Mutational analysis of a minibinder against a DUF6894 domain-containing protein from Tardiphaga sp.

The binder covers a surface of the Tardiphaga sp. DUF6894 domain-containing protein where a helix, strands and adjoining loops meet. Phenylalanines, leucines and a methionine form a hydrophobic patch there, accompanied by acidic and other polar side chains. All structures and binding outcomes described here are computed predictions, not measurements.

Target sequence: MAVMENFTPARMRCRTMPRFFFHFVAKTLLEDEAGATFPDAEKALLHARVMAAELAQNDLLAGCAIVVANEAEDELFEIPLTCWAS

Starting sequence of the 92-residue minibinder: NLRRKLEEAQEAIRKMMRKGLEKSSSMKAKRKYRGASLALQVILEQLMDEGKSPEEIMKMLQESIDQLLKGVEFAEELSEEVMKDVKKVLFQ

The predicted pose of the binder on its target:
């Protein structure tokens, strides 16, 4: 797809924030129905990494992961919950 | 049967998340509710698959929700509500 919006939308719409979804992959896929808005995918990734780190404190969730998707349902990132390295 | 109970209890957990997202004003609180909902649903399914008793499941869910929602807005109210709903399902 062309990036035609580089020359036009920048004037007024730079504050529009895309919505991202934080699905949870376990035995099954648990879908995030609400999502949250972030300035860009890097900020959504940071949010997912913080969430994964918080959840990793529970050893019952070992082997699970968070999948970050956009509104078009493209899977952008997969962040495994951190198992204890030691 | 156990599958129906699992689905009903997981819906109660998702309801708690929806209320937490609606009531919360901060992104941190919203992250906590989103994470807690996902975690509790997985933990519940795993404990039921392992054949744990309703009493043990409730104990472990309570410990998990206390940890996951520590210091979060409205957590006391919403935790009490969801645990009451889950207990009703598991002991029916």
């Amino acid at each position: 797809m062309a990036v035609m919006e580089n020359f036009t939308p920048a004037r007024m719409r730079c504050r529009t924030m895309p919505r991202f979804f934080f699905h949870f992959v376990a035995k099954t896929l648990l879908e995030d129905e609400a999502g949250a808005t972030f300035p860009d995918a890097e900020k959504a990734l940071l949010h997912a990494r913080v969430m994964a780190a918080e959840l990793a404190q529970n050893d019952l969730l070992a082997g699970c992961a968070i999948v970050v998707a956009n509104e078009a349902e493209d899977e952008l990132f997969e962040i495994p919950l951190t198992c204890w390295a030691s | 049967n156990l599958r129906r109970k699992l689905e009903e209890a997981q819906e109660a957990i998702r309801k708690m998340m929806r209320k937490g997202l609606e009531k919360s004003s901060s992104m941190k609180a919203k992250r906590k509710y989103r994470g807690a909902s996902l975690a509790l649903q997985v933990i519940l399914e795993q404990l039921m698959d392992e054949g744990k008793s309703p009493e043990e499941i409730m104990k472990m869910l309570q410990e998990s929700i206390d940890q996951l929602l520590k210091g979060v807005e409205f957590a006391e109210e919403l935790s009490e509500e969801v645990m009451k709903d889950v207990k009703k399902v598991l002991f029916q």

In the starting model, binder helix 2 supplies most of the interface. Its Arg31, Lys32 and Arg34 pair with target carboxylates, while its Leu38, Ala39, Val42 and Ile43 rest against nonpolar side chains. Each mutant is made from, and compared with, the best design so far, termed the parent sequence.

1. With p.Arg31Lys + p.Lys32Arg, the binder is predicted to hold the target far more loosely. In the parent sequence, both residues form salt bridges with target Glu54, and Arg31 also lies along target His47, Val50 and Met51. The mutant cannot be placed reliably on the target. Because the exchange preserves charge, side-chain shape and reach probably matter, although neither mutation is tested alone.

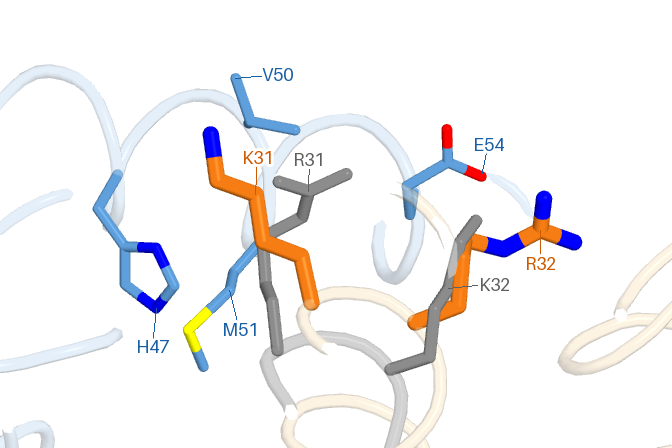
Close-up of p.Arg31Lys + p.Lys32Arg, with old side chains in gray, new ones in orange and target His47, Val50, Met51 and Glu54 in blue. Only one of the repeated predictions is pictured each time, with dashes for its possible hydrogen bonds; the text goes by what most predictions agree on, which may be fewer bonds.

2. Against the target, the p.Ala39Gly form is predicted to perform far better than the parent sequence. In helix 2, Ala39 rests on target Leu61, whereas glycine only grazes target Leu55 and Leu61. New contacts appear on binder helix 3: Gln67 hydrogen-bonds to the backbone of target Gln57 and meets target Asn58, and binder Leu68 reaches target Leu55. Removing the methyl group may let helix 3 settle closer, outweighing glycine's usual cost to a helix. The mutation is carried forward.

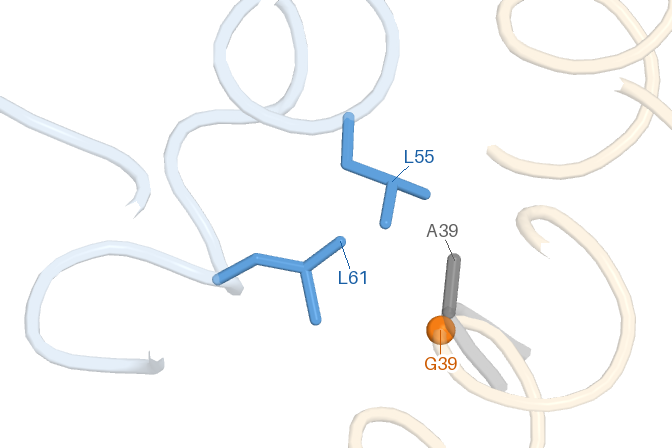
Close-up of p.Ala39Gly with target Leu55 and Leu61.

3. Within the binding region, p.Ile43Val + p.Gln67Glu strongly disfavors predicted binding. Valine in helix 2 still touches target Leu60 and Leu61. Glutamate in helix 3 keeps the hydrogen bond to target Asn58 but loses that to the Gln57 backbone, and binder Met27 leaves target His47. Glutamate lacks glutamine's side-chain donor and valine buries less surface, so either could contribute.

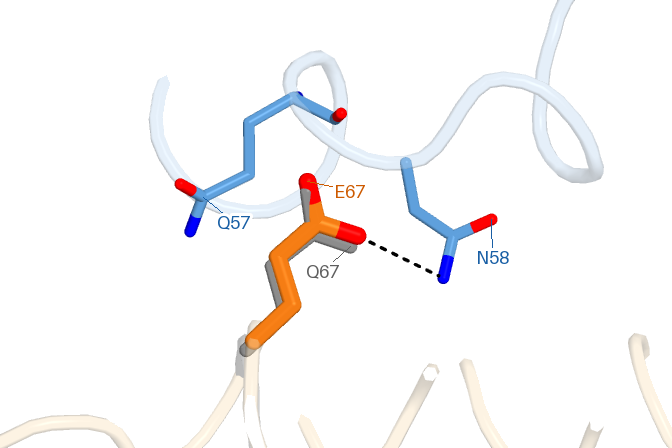
Close-up of p.Gln67Glu with target Gln57 and Asn58.

4. On this binder, p.Arg31Leu + p.Val42Leu gives much looser modelled binding. Arg31 normally bridges to target Glu54, and binder Val42 sits among target Phe24, Ala26, Leu30 and Leu61. No dependable bound arrangement emerges for the mutant. Loss of the salt bridge and crowding by the larger residue at position 42 are both plausible causes.

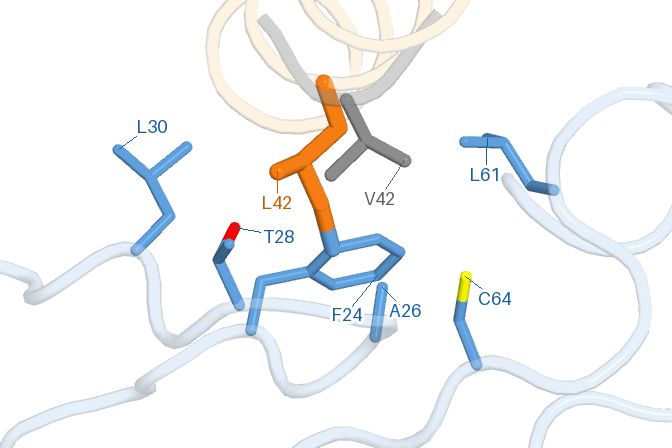
Close-up of p.Val42Leu with target Phe24, Ala26, Leu30 and Leu61.

5. The p.Leu68Trp form is expected to perform worse against the target than the parent sequence. Leu68, in helix 3, contacts target Leu55; tryptophan additionally reaches target Asn58 and Leu61 and hydrogen-bonds to the Glu54 backbone. However, neighboring binder Gln67 loses target Asn58 and shifts its hydrogen bond from the backbone of target Gln57 to the side chain. The indole appears to gain contacts at its neighbor's expense.

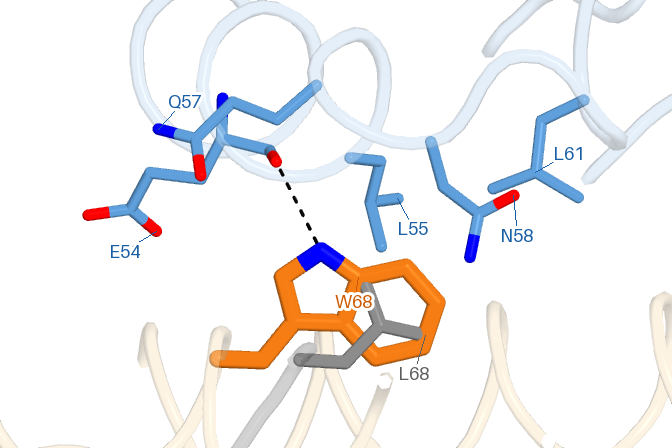
Close-up of p.Leu68Trp with target Glu54, Leu55, Gln57, Asn58 and Leu61.

6. In helix 2, p.Leu38Trp is computed to disfavor binding. Tryptophan retains leucine's contacts with target Phe24 and Leu30 and adds Phe22 and Met51. Meanwhile, binder Arg34 loses target Phe22 and its hydrogen bond to the backbone of target Gly35, and binder Met27 loses target His47. The bulky ring may compete with Arg34 for space.

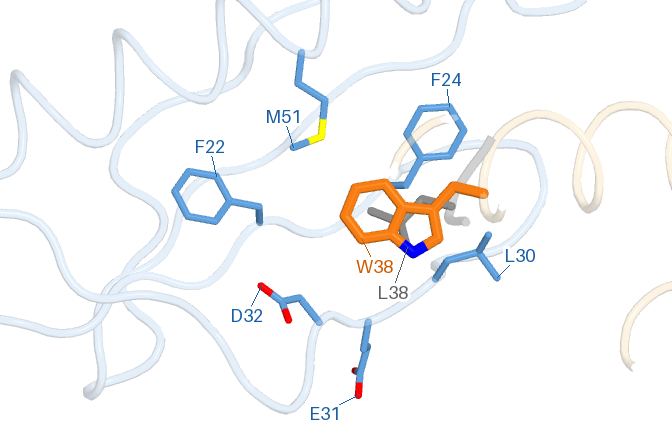
Close-up of p.Leu38Trp with target Phe22, Phe24, Leu30 and Met51.

7. With p.Leu38Ile, the binder is predicted to bind far more loosely. Isoleucine keeps target Phe24 but gives up Leu30, while binder Met27 and Arg34 separate from target His47 and Phe22, respectively. Since leucine and isoleucine are isomers, shape is the likely cause: branching next to the backbone seems to suit this site poorly.

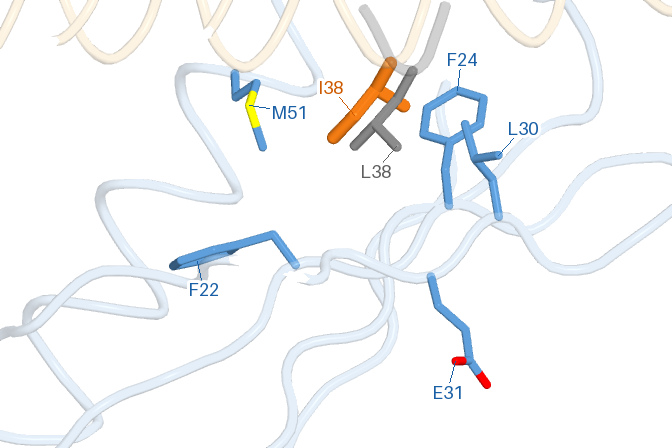
Close-up of p.Leu38Ile with target Phe22, Phe24 and Leu30.

8. Against the target, the modelled p.Leu68Asn form performs far worse than the parent sequence. Leucine's contact with target Leu55 disappears, and asparagine merely brushes target Glu54. Binder Ser64 and Gln67 both lose their hydrogen bonds to target Asn58. The leucine may therefore help position helix 3 for its polar interactions.

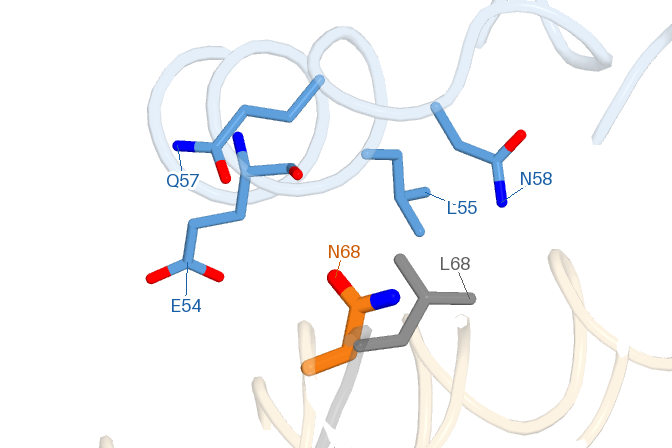
Close-up of p.Leu68Asn with target Glu54, Leu55, Gln57 and Asn58.

9. Within the binding region, p.Leu38Phe + p.Ser64Asn favors predicted binding. Phenylalanine extends leucine's footprint on target Phe24 and Leu30 to Phe22, Glu31 and Asp32. In helix 3, asparagine preserves serine's hydrogen bond to target Asn58. Binder Met60 loses target Leu60, and binder Gln67 loses its bond to the target Gln57 backbone and its packing against Asn58. Broader coverage by the ring may outweigh these losses, but the contributions of the two mutations are not separated. Both are carried forward.

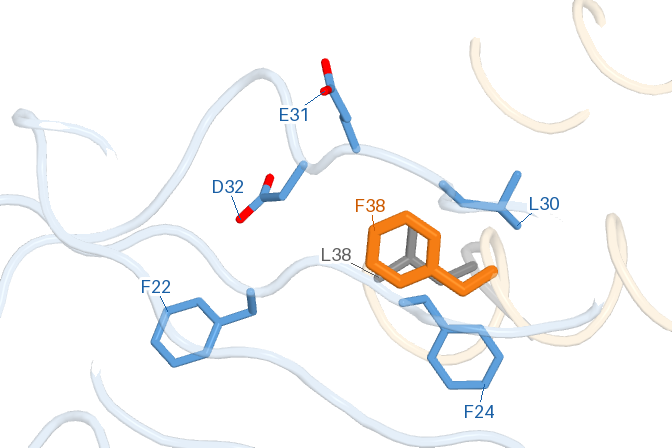
Close-up of p.Leu38Phe with target Phe22, Phe24, Leu30, Glu31 and Asp32.

10. On this binder, p.Arg31Glu + p.Ile43Phe is expected to loosen binding greatly. The parent sequence pairs Arg31 with target Glu54 and seats Ile43 on target Leu60 and Leu61; the mutant's placement is too uncertain to assign contacts. Glutamate would presumably repel target Glu54, and phenylalanine may fit poorly against the leucines.

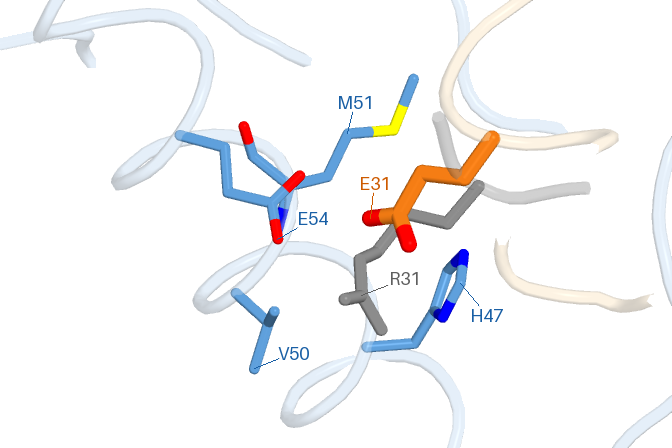
Close-up of p.Arg31Glu with target His47, Val50, Met51 and Glu54.

11. The p.Phe38Ile + p.Asn64Trp form is predicted to perform far worse than the parent sequence. Of the ring's target partners, isoleucine retains only Phe24. Tryptophan trades the hydrogen bond to target Asn58 for packing against Asn58, Leu60 and Leu61. Binder Arg18 loses its salt bridge to target Glu33, and binder Gln41 leaves target Leu30. The result echoes mutant 7, leaving the tryptophan's own effect unresolved.

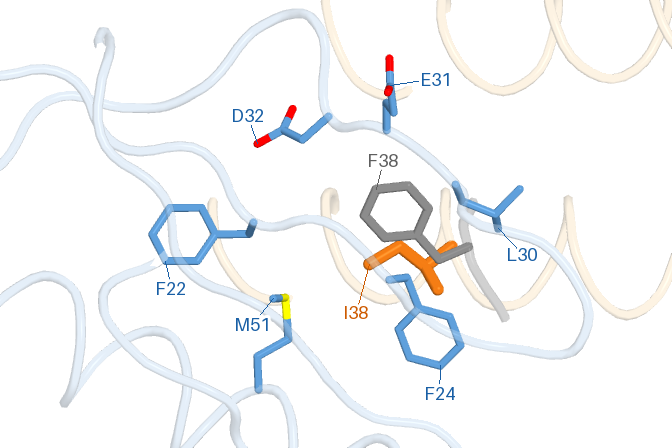
Close-up of p.Phe38Ile with target Phe22, Phe24, Leu30, Glu31 and Asp32.

12. At the interface, p.Phe38Asn disfavors computed binding. Asparagine reaches target Phe24 and Leu30 but no longer Phe22, Glu31 or Asp32. Binder Arg18, Arg34 and Gln67 also lose interactions with target Glu33, Phe22 and Asn58, respectively. A short polar amide probably covers this largely hydrophobic patch less effectively.

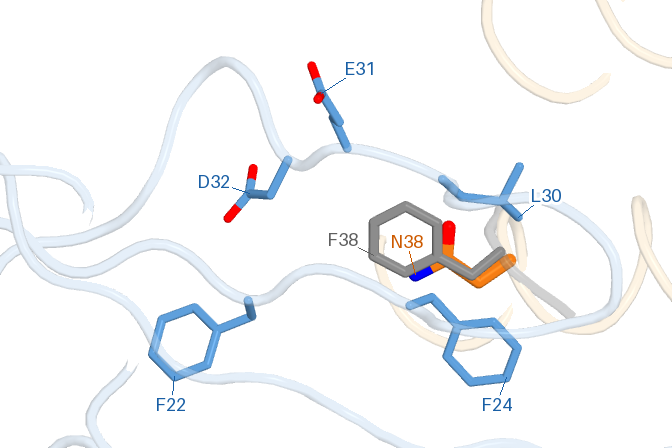
Close-up of p.Phe38Asn with target Phe22, Phe24, Leu30, Glu31 and Asp32.

13. With p.Ile43Tyr, predicted binding is far looser. Isoleucine spans target Leu60 and Leu61, whereas tyrosine meets only Leu60. Binder Asn64 and Gln67 lose their hydrogen bonds to target Asn58, and binder Phe38 loses target Glu31. The long phenolic side chain may push the binder away from the target loop bearing these leucines.

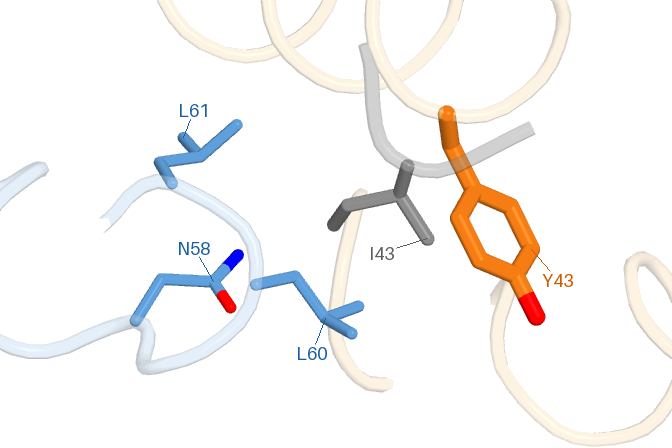
Close-up of p.Ile43Tyr with target Asn58, Leu60 and Leu61.

14. Against the target, the p.Phe38Met form is computed to perform about on a par with the parent sequence. Methionine keeps target Phe24, Leu30 and Asp32 while relinquishing Phe22 and Glu31. An aromatic ring thus seems dispensable if a nonpolar side chain has similar reach. The parent sequence retains phenylalanine.

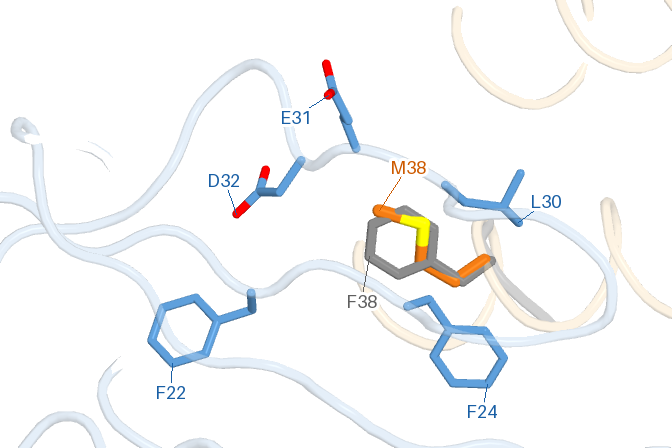
Close-up of p.Phe38Met with target Phe22, Phe24, Leu30, Glu31 and Asp32.

15. Within binder helix 2, p.Gly35Ile strongly disfavors modelled binding. Glycine makes only glancing contact with target Met51 and Leu55, while isoleucine presses against both and against Glu54. Binder Arg18, Met27 and Arg31 lose their interactions with target Glu33, His47 and Val50, respectively. The added bulk plausibly acts as a wedge between the binder and target helices.

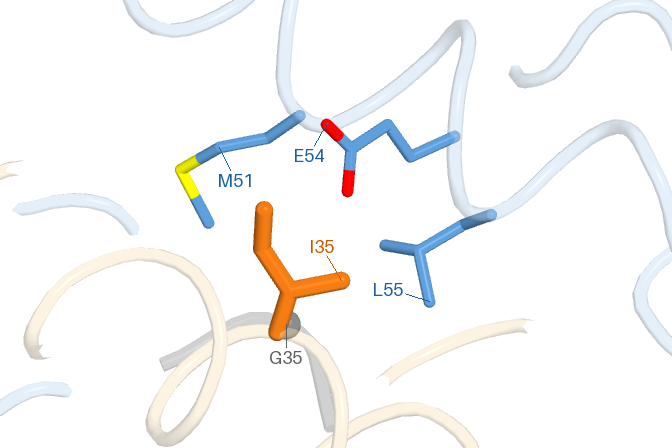
Close-up of p.Gly35Ile with target Met51, Glu54 and Leu55.

16. Carrying p.Phe38Val + p.Ile43Trp, the binder is predicted to bind much more loosely. The original residues cover the patch around target Phe24 and the target Leu60–Leu61 pair, but the mutant yields no trustworthy complex for comparison. Valine branches like the isoleucine of mutant 7, and tryptophan is larger than the tyrosine of mutant 13, so both may contribute.

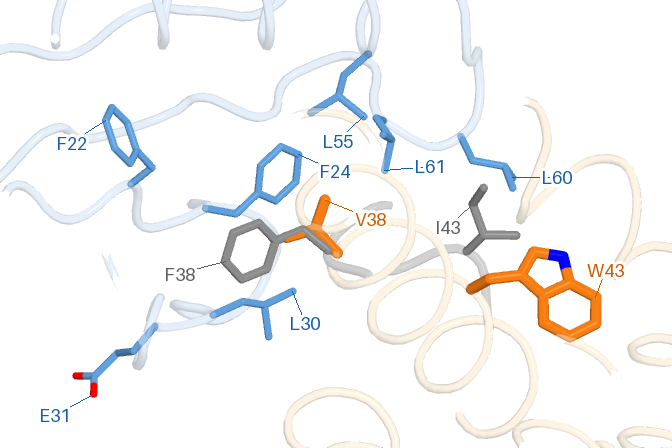
Close-up of p.Phe38Val + p.Ile43Trp with target Phe22, Phe24, Leu30, Leu60 and Leu61.

The best design overall is mutant 9, which carries p.Leu38Phe + p.Ala39Gly + p.Ser64Asn relative to the start. Its interface is modelled with confidence, and its predicted binding is far better than that of the starting design.

Final sequence: NLRRKLEEAQEAIRKMMRKGLEKSSSMKAKRKYRGASFGLQVILEQLMDEGKSPEEIMKMLQENIDQLLKGVEFAEELSEEVMKDVKKVLFQ

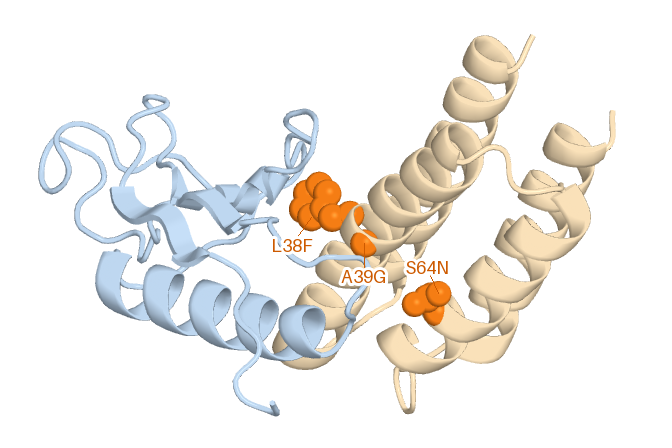
The final complex, with the target in pale blue, the binder in pale orange and the side chains that differ from the start as orange spheres.

The predictions favor a binder whose helix 2 lies close against the target, with glycine at binder positions 35 and 39. At binder position 38, they favor phenylalanine or methionine, reaching across target Phe24 and Leu30 to Asp32; isoleucine, asparagine and tryptophan fare worse. Aliphatic binder residues Val42, Ile43 and Leu68 suit the remaining hydrophobic surface, although position 42 is varied only in combination.

Around this core, the favored models pair binder Arg31 and Lys32 with target Glu54, and binder Asn64 and Gln67 with target Asn58. Binder Arg18, Arg34 and Asp49 form salt bridges with target Glu33, Asp32 and Lys27, respectively, but are never varied. Every double mutant replacing Arg31 fares far worse, so retaining it is the cautious choice. The predictions disfavor large aromatics at binder position 43, a small polar residue at 68, and added bulk that gains local contacts while displacing neighboring salt bridges and hydrogen bonds.